# Substitutions in a minibinder against a bacterial thioredoxin

The target is a bacterial thioredoxin.

Target sequence: MFFLRNSIKYLVYLTSLLLFITNHSLSQPIKDLPFKNIVVHEVPKEIIGEEFLDFSGKKLKFNKFDHQINLINFWSTWCVPCKEEMPSIDKLVDVMGKDKVKIFAIDLEKINKKKTDKFFTDLKIKNFSTYYDPEYVLANKIGLRGLPTTLIVNRNGKEIARVIGSIDFADEKFISWLRNL

Starting minibinder: MSESGDEEEVEVTVKVKNKKVYKELMRKGYLVLEPPKYNKKTKELTVTLNIKRGDADEARRIARR

Modelled complex:
Amino acid sequence: MFFLRNSIKYLVYLTSLLLFITNHSLSQPIKDLPFKNIVVHEVPKEIIGEEFLDFSGKKLKFNKFDHQINLINFWSTWCVPCKEEMPSIDKLVDVMGKDKVKIFAIDLEKINKKKTDKFFTDLKIKNFSTYYDPEYVLANKIGLRGLPTTLIVNRNGKEIARVIGSIDFADEKFISWLRNL
Amino acid sequence: MSESGDEEEVEVTVKVKNKKVYKELMRKGYLVLEPPKYNKKTKELTVTLNIKRGDADEARRIARR
Repeated sequence: MFFLRNSIKYLVYLTSLLLFITNHSLSQPIKDLPFKNIVVHEVPKEIIGEEFLDFSGKKLKFNKFDHQINLINFWSTWCVPCKEEMPSIDKLVDVMGKDKVKIFAIDLEKINKKKTDKFFTDLKIKNFSTYYDPEYVLANKIGLRGLPTTLIVNRNGKEIARVIGSIDFADEKFISWLRNL
Repeated sequence: MSESGDEEEVEVTVKVKNKKVYKELMRKGYLVLEPPKYNKKTKELTVTLNIKRGDADEARRIARR
């Protein structure tokens, strides 16, 4: 009687463990990417302490991230696919809310506030403005290879993924994926 | 091996005359950190893309349209 009960107990325990393992694997949505040009890092990369410039040339740092999702978007005024995607980044903020997502647009050109203000006004961007990295200090640190590129940074200041090339940031599958990070 | 090399990124330089073609190319790769060069005489835009090796021949075909 006792040996049979113990054998059934271990069998039930083993089957419960197998179900637990399979359910955990099936519930890992980070590998179900909405776009093929998203790269998820095996080891998140630190962004805290990295420097960029405001329009006056003042050095700023990524000191603290108050939002669940932070997007660092590298762009230039000559970059047509940057221009095409940027309204969708503005729409993403409208959909997710300014309390949930923060945008840091980083222009790689020589600082020209008039030029970049006109670019944003022409696109009717209302939810963010641009910073600058004209000496490629930040760009080189993060291994930037081309435009557009967007870093996806969590509340802890870790780059967990990046978008290489342009996407529709207002795509419902992308927004759902962001919310589940 | 050719299949394992298809995921490697290569730089592809093409000349584009058509806005539709340019937009289609931007779905195949992404721009390098240098501005495209516009030739006013030929009305061609010379653009360099980072693109997966397996997509490079298709990108060149698209550019010729």

All structures and binding outcomes here come from computed predictions, and none has been measured.

## Candidate 1: Y22L/E34F/N50E

In the starting binder, Y22 in the first helix rests against target V80, and loop residue E34 grazes target W78. N50, in the third strand, hydrogen-bonds to the backbone of target R145.

With all three replaced, the candidate is predicted to bind more weakly, so the starting design remains the running best. No reliable bound arrangement emerges. Leucine offers less surface than tyrosine, and glutamate lacks asparagine's side-chain hydrogen-bond donor, but the loss cannot be assigned to any one substitution.

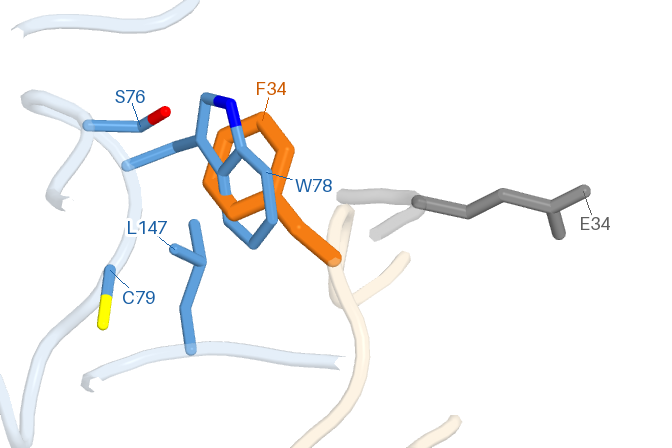
E34F is overlaid on the earlier pose near target S76, W78, C79 and L147, with the old side chain gray, the new one orange and target residues blue. Only one of the repeated predictions is pictured each time, with dashes for its possible hydrogen bonds; a bond that most other predictions lack is treated as absent in the text.

## Candidate 2: Y22L/P35Y

The same leucine substitution at the V80 contact is paired with a change to P35, a binder loop residue lying against target W78.

The pair is predicted to be strongly deleterious and is dropped. The model cannot place this binder with confidence. Proline restricts its backbone and stacks well on aromatic rings, so replacing it may cost both loop shape and fit, although Y22L could also contribute.

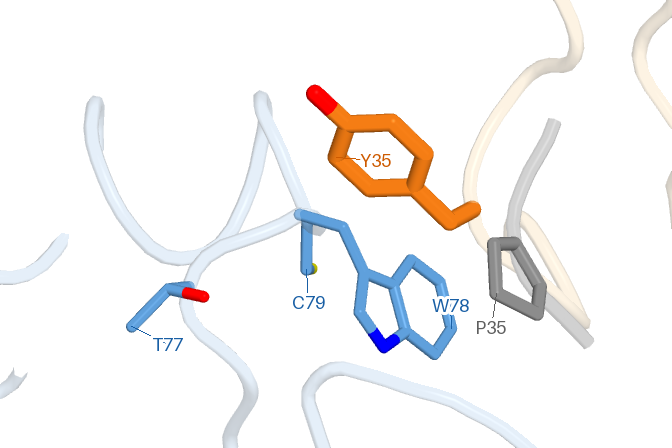
P35Y is superimposed on the earlier pose beside target T77, W78 and C79.

## Candidate 3: S4G/K23E/N50W

Neither S4, in a binder loop, nor K23, in the first helix, touches the target consistently. N50 supplies the hydrogen bond to the target's R145 backbone.

This candidate is predicted to bind much more weakly, and the starting design stays. Its pose is uncertain. N50W is a reasonable suspect, since it alone replaces a contacting residue and puts a bulky ring where a small amide was, but it is not tested separately.

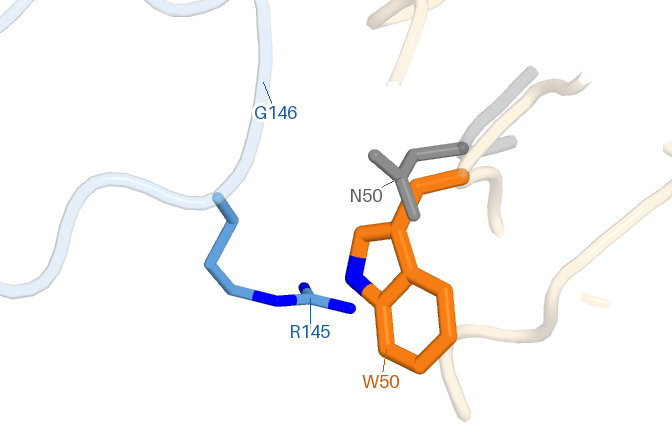
N50W is laid onto the earlier pose next to target R145 and G146.

## Candidate 4: Y30R/P35H/N50D

Binder loop residue Y30 only brushes target L147, while P35 meets target W78 and N50 bonds to the backbone of target R145.

The prediction is strongly deleterious, and none of the three is kept. Again there is no trustworthy complex to inspect. Aspartate is close to asparagine in size but cannot donate the same hydrogen bond, and histidine lacks proline's backbone constraint. Either change might matter, as might the new charge at position 30.

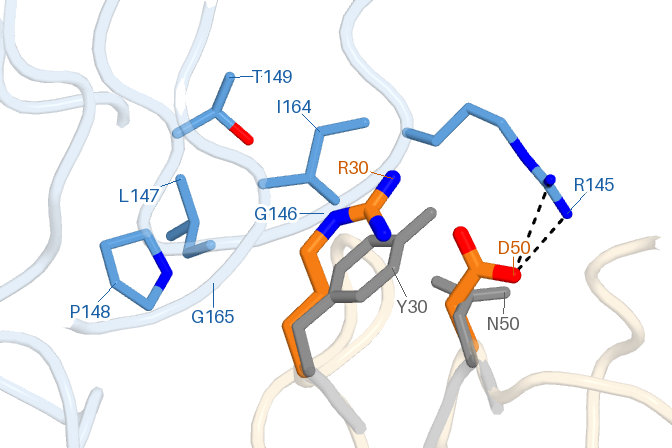
Y30R and N50D are shown with target R145, G146, L147, P148, T149, I164 and G165.

## Candidate 5: E9Q/E34Y

E9, in the binder's first strand, forms a salt bridge with target R145. E34 makes only marginal contact with target W78.

Removing both acidic side chains gives a design predicted to bind much more tightly, and it becomes the running best. The binder shifts, leaving Q9 without a stable partner. Y34 settles against target Y136, and the backbone of binder L33 gains a hydrogen bond to that same tyrosine.

Aromatic packing and the added hydrogen bond plausibly outweigh the salt bridge, since exposed charge pairs often contribute little in water. The two substitutions arrive together, however, so neither gets sole credit.

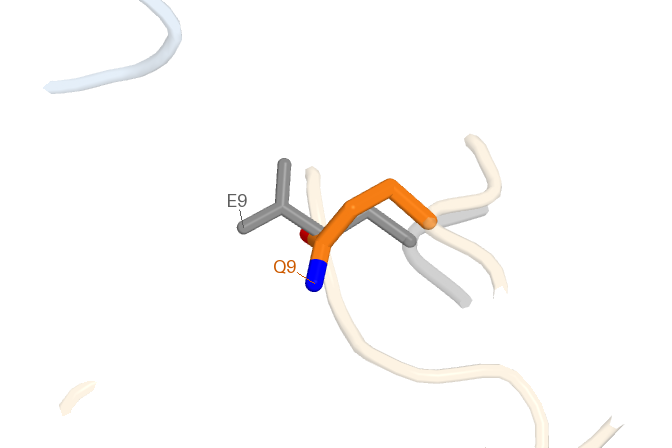
E9Q is shown with the old binder laid onto the new pose, and no target residue is near enough to draw.

## Candidate 6: L31Q

In the running best, binder loop residue L31 nestles against target R145, G146 and I164.

Glutamine here is predicted to be beneficial, and it is carried forward. The pose moves again. Q31 hydrogen-bonds to target T149 and to the backbone of G146 and P148, while lying against G146, L147 and I164. Binder G29 gains a backbone-to-backbone hydrogen bond with target S166, and binder V32 reaches target C79 and P81. In exchange, binder L33 loses its contacts with target Y136 and L144.

The site offers polar groups beside nonpolar surface, so an amide probably repays its burial by finding hydrogen-bond partners in this pose.

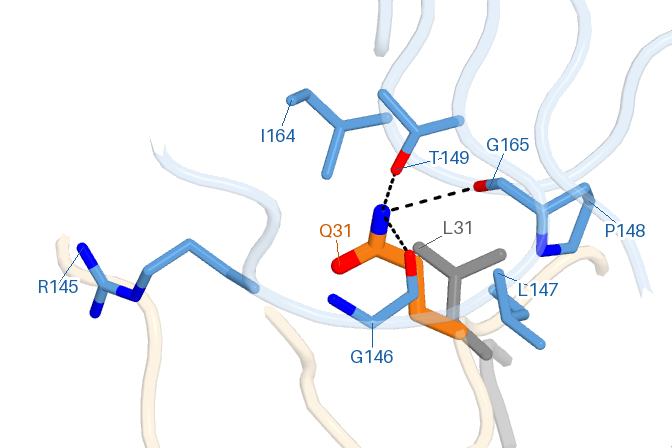
L31Q, with the old binder laid onto the new pose, appears among target R145, G146, L147, P148, T149, I164 and G165.

## Candidate 7: K23E

This substitution reverses the charge of a binder helix residue that has no persistent target contact.

The candidate is predicted to bind more weakly, so the running best keeps K23. E23 also makes no lasting contact, and the contacts therefore do not explain the result.

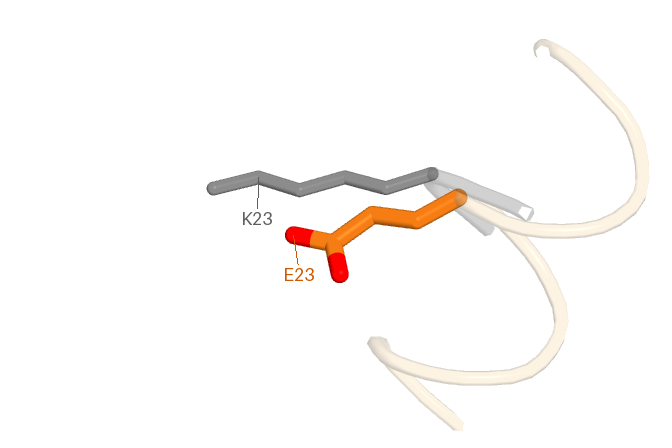
K23E is shown with no target residue close enough to be drawn.

## Candidate 8: M26W/Q31I/Y34I

M26, in the binder's first helix, covers target V80 and P81. Q31 holds its hydrogen bonds to target G146, P148 and T149, and Y34 only skims target W78 in the current pose.

Much weaker binding is predicted, and the set is discarded. No convincing pose is found. Tryptophan may be too bulky for the place flexible methionine fills, while isoleucine removes the amide at position 31 and the ring at position 34. Their separate effects are unknown.

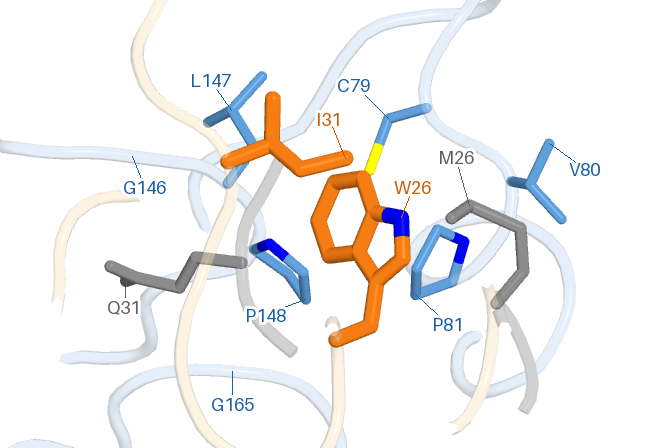
Q31I and M26W appear with target C79, V80, P81, G146, L147, P148 and G165.

## Candidate 9: Y22F

Binder Y22 leans on target V80, and this substitution removes only its hydroxyl group.

Small as it is, the change is predicted to be strongly deleterious, and the running best is unchanged. F22 still touches V80, and no hydrogen bond from the tyrosine to the target was evident, so the contacts leave this large loss unexplained.

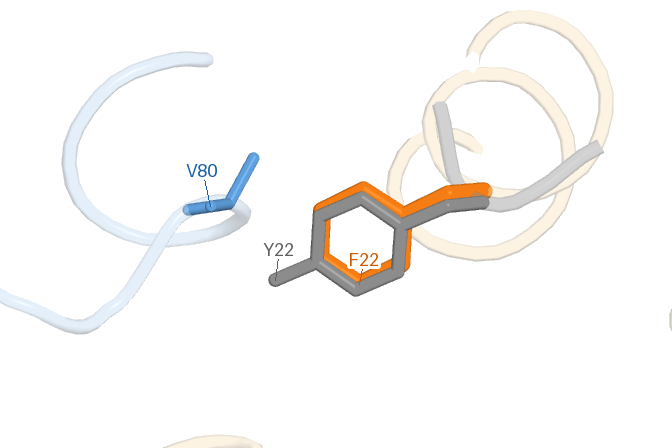
Y22F is shown beside target V80.

## Candidate 10: Y22F/K23E/Q31L

Here the two helix substitutions are combined with a return to leucine at position 31. Beforehand, Y22 touches target V80, K23 has no regular partner, and Q31 bonds to target G146, P148 and T149.

Together they are predicted to bind more tightly, making this the new running best. The binder repositions: F22 now meets target W78, E23 rests on V80, and M26 extends to W78 and C79. L31 returns to target R145, G146 and I164, and the L33 backbone regains its hydrogen bond to target Y136. The bond from binder G29 to target S166 disappears, as do the contacts of binder V32 with C79 and P81.

Y22F and K23E are each deleterious alone in the Q31 predictions, and reverting to leucine undoes an earlier gain. The combination probably succeeds by supporting a different pose, with more nonpolar surface against W78. A substitution's value depends on the sequence around it.

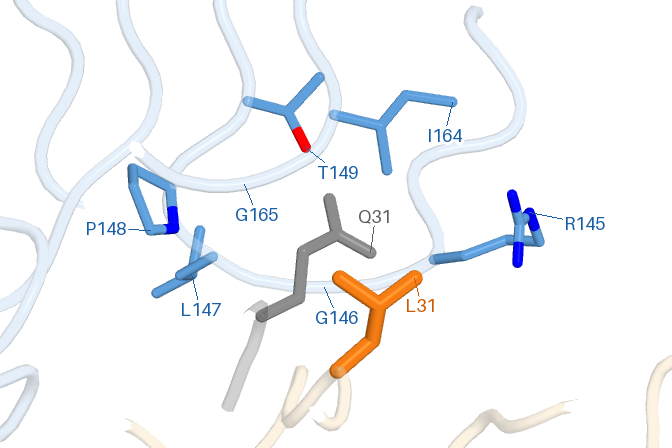
Q31L is shown among target R145, G146, L147, P148, T149, I164 and G165.

## Candidate 11: R27E

R27, in the binder's first helix, lies along target V80 and forms a salt bridge with target E84.

The charge reversal is predicted to bind far more weakly and is not kept. The binder no longer adopts a dependable pose. Glutamate cannot maintain the salt bridge, is shorter than arginine, and would probably be repelled by E84.

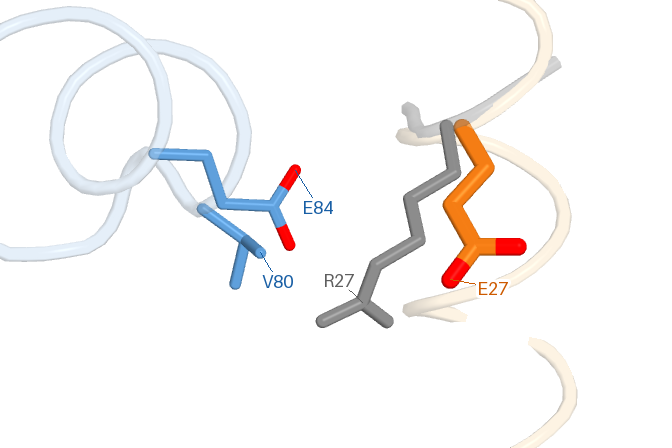
R27E is overlaid on the earlier pose with target V80 and E84.

## Candidate 12: Q9L/Y34E/R65K

In the current pose, binder Q9 both hydrogen-bonds to target R145 and lies against it. Y34 contacts target Y136, while the C-terminal R65 has no consistent partner.

These substitutions are predicted to be deleterious, leaving the running best in place. L9 still touches R145 but forms no hydrogen bond, E34 remains against Y136, and K65 stays unengaged. Binder L33 also loses contact with R145. The missing hydrogen bond and the exchange of an aromatic ring for a carboxylate are both plausible costs.

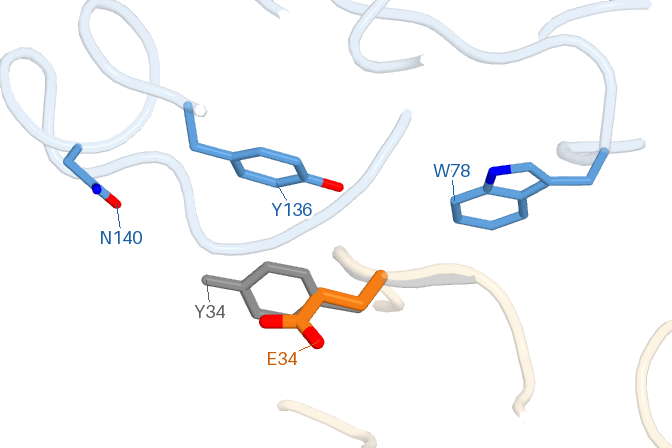
Y34E appears with target W78, Y136 and N140.

## Candidate 13: F22V/P36V

Binder F22 sits against target W78, which loop residue P36 touches only lightly.

The double valine candidate is predicted to bind much more weakly and is set aside. Its placement on the target is unresolved. Valine is probably too short to replace the ring at position 22 and is less suited to a helix, while losing P36 may loosen the loop.

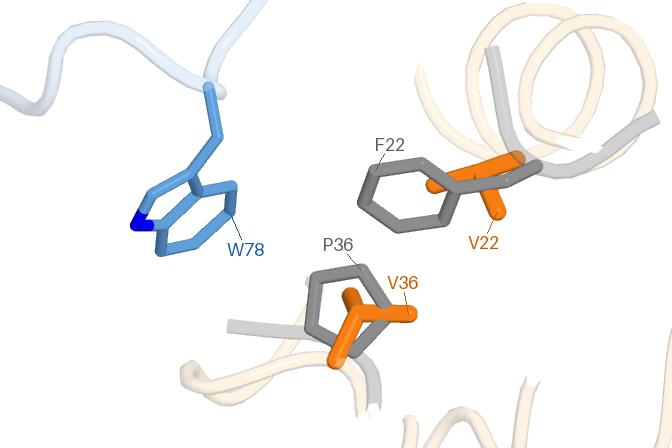
F22V and P36V are superimposed on the earlier pose near target W78.

## Candidate 14: R27S

A small, neutral side chain replaces the binder arginine that touches target V80 and pairs with target E84.

The predicted effect is strongly deleterious, so R27 stays. As with R27E, no credible pose results. Since serine carries no charge, repulsion alone cannot account for both outcomes. Arginine's reach, positive charge or both appear to be needed.

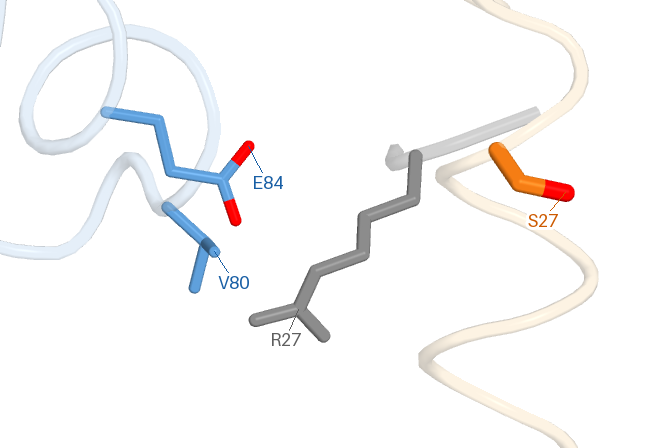
R27S is shown with target V80 and E84.

## Candidate 15: L31V/L33Y/Y34F

Binder L31 contacts target R145, G146 and I164. L33 fits against target Y136, L144, R145 and G146, with its backbone bonded to Y136, and Y34 also rests on Y136.

Binding is predicted to be much weaker, and the running best stands. The prediction yields no firm arrangement. Valine may underfill its site and the larger tyrosine may crowd position 33, but neither change is separated from the loss of the Y34 hydroxyl.

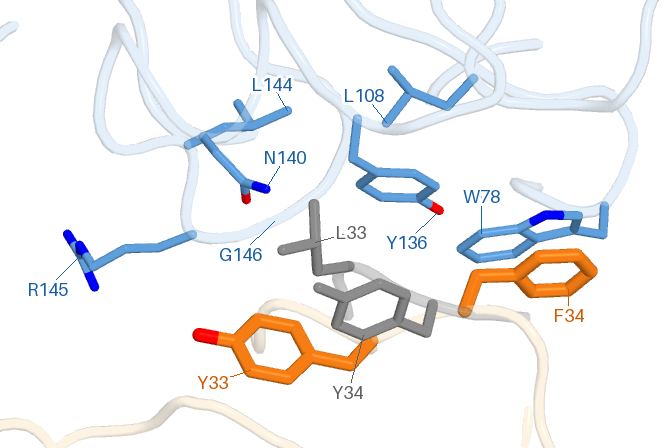
Y34F and L33Y are laid onto the earlier pose among target W78, L108, Y136, N140, L144, R145 and G146.

## The final design

Candidate 10 is the best overall. It differs from the start by E9Q/Y22F/K23E/E34Y, has a confidently modelled interface, and is predicted to bind much more tightly.

Final sequence: MSESGDEEQVEVTVKVKNKKVFEELMRKGYLVLYPPKYNKKTKELTVTLNIKRGDADEARRIARR

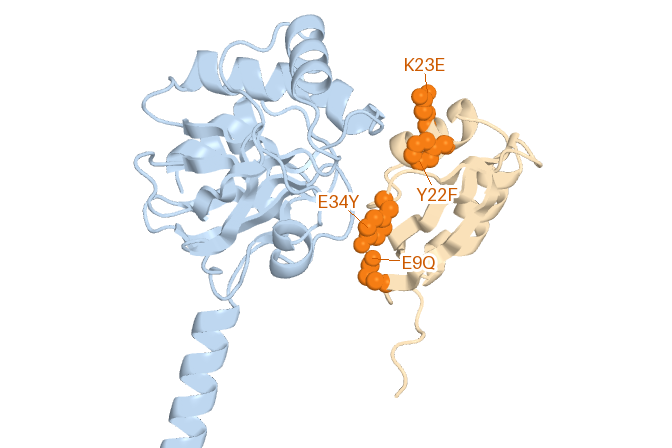
The final complex shows the target in pale blue and the binder in pale orange, with side chains that differ from the start as orange spheres.

## What the target wants from a binder

The predictions favor nonpolar cover over target W78 to P81, supplied by an aromatic ring at binder position 22, a flexible methionine at 26, and V32 and P35 against W78. F22 is favored in combination with E23 and L31. At position 27, arginine reaches across target V80 to pair with E84, and this is the best isolated requirement.

Along target L144 to L147, the predictions favor leucines at binder positions 31 and 33, with backbone hydrogen bonds from V32 to target L147 and from L33 to target Y136. Glutamine also suits position 31 in a different pose. Tyrosine at 34 complements target Y136, while the neutral amides Q9 and N50 engage target R145.

The predictions disfavor serine or glutamate at 27, and Y22F or K23E alone in the Q31 design. On weaker evidence from combined substitutions, they also argue against smaller aliphatic residues at 22, bulkier rings at 26 or 33, β-branched residues at 31, and replacing P35 or N50.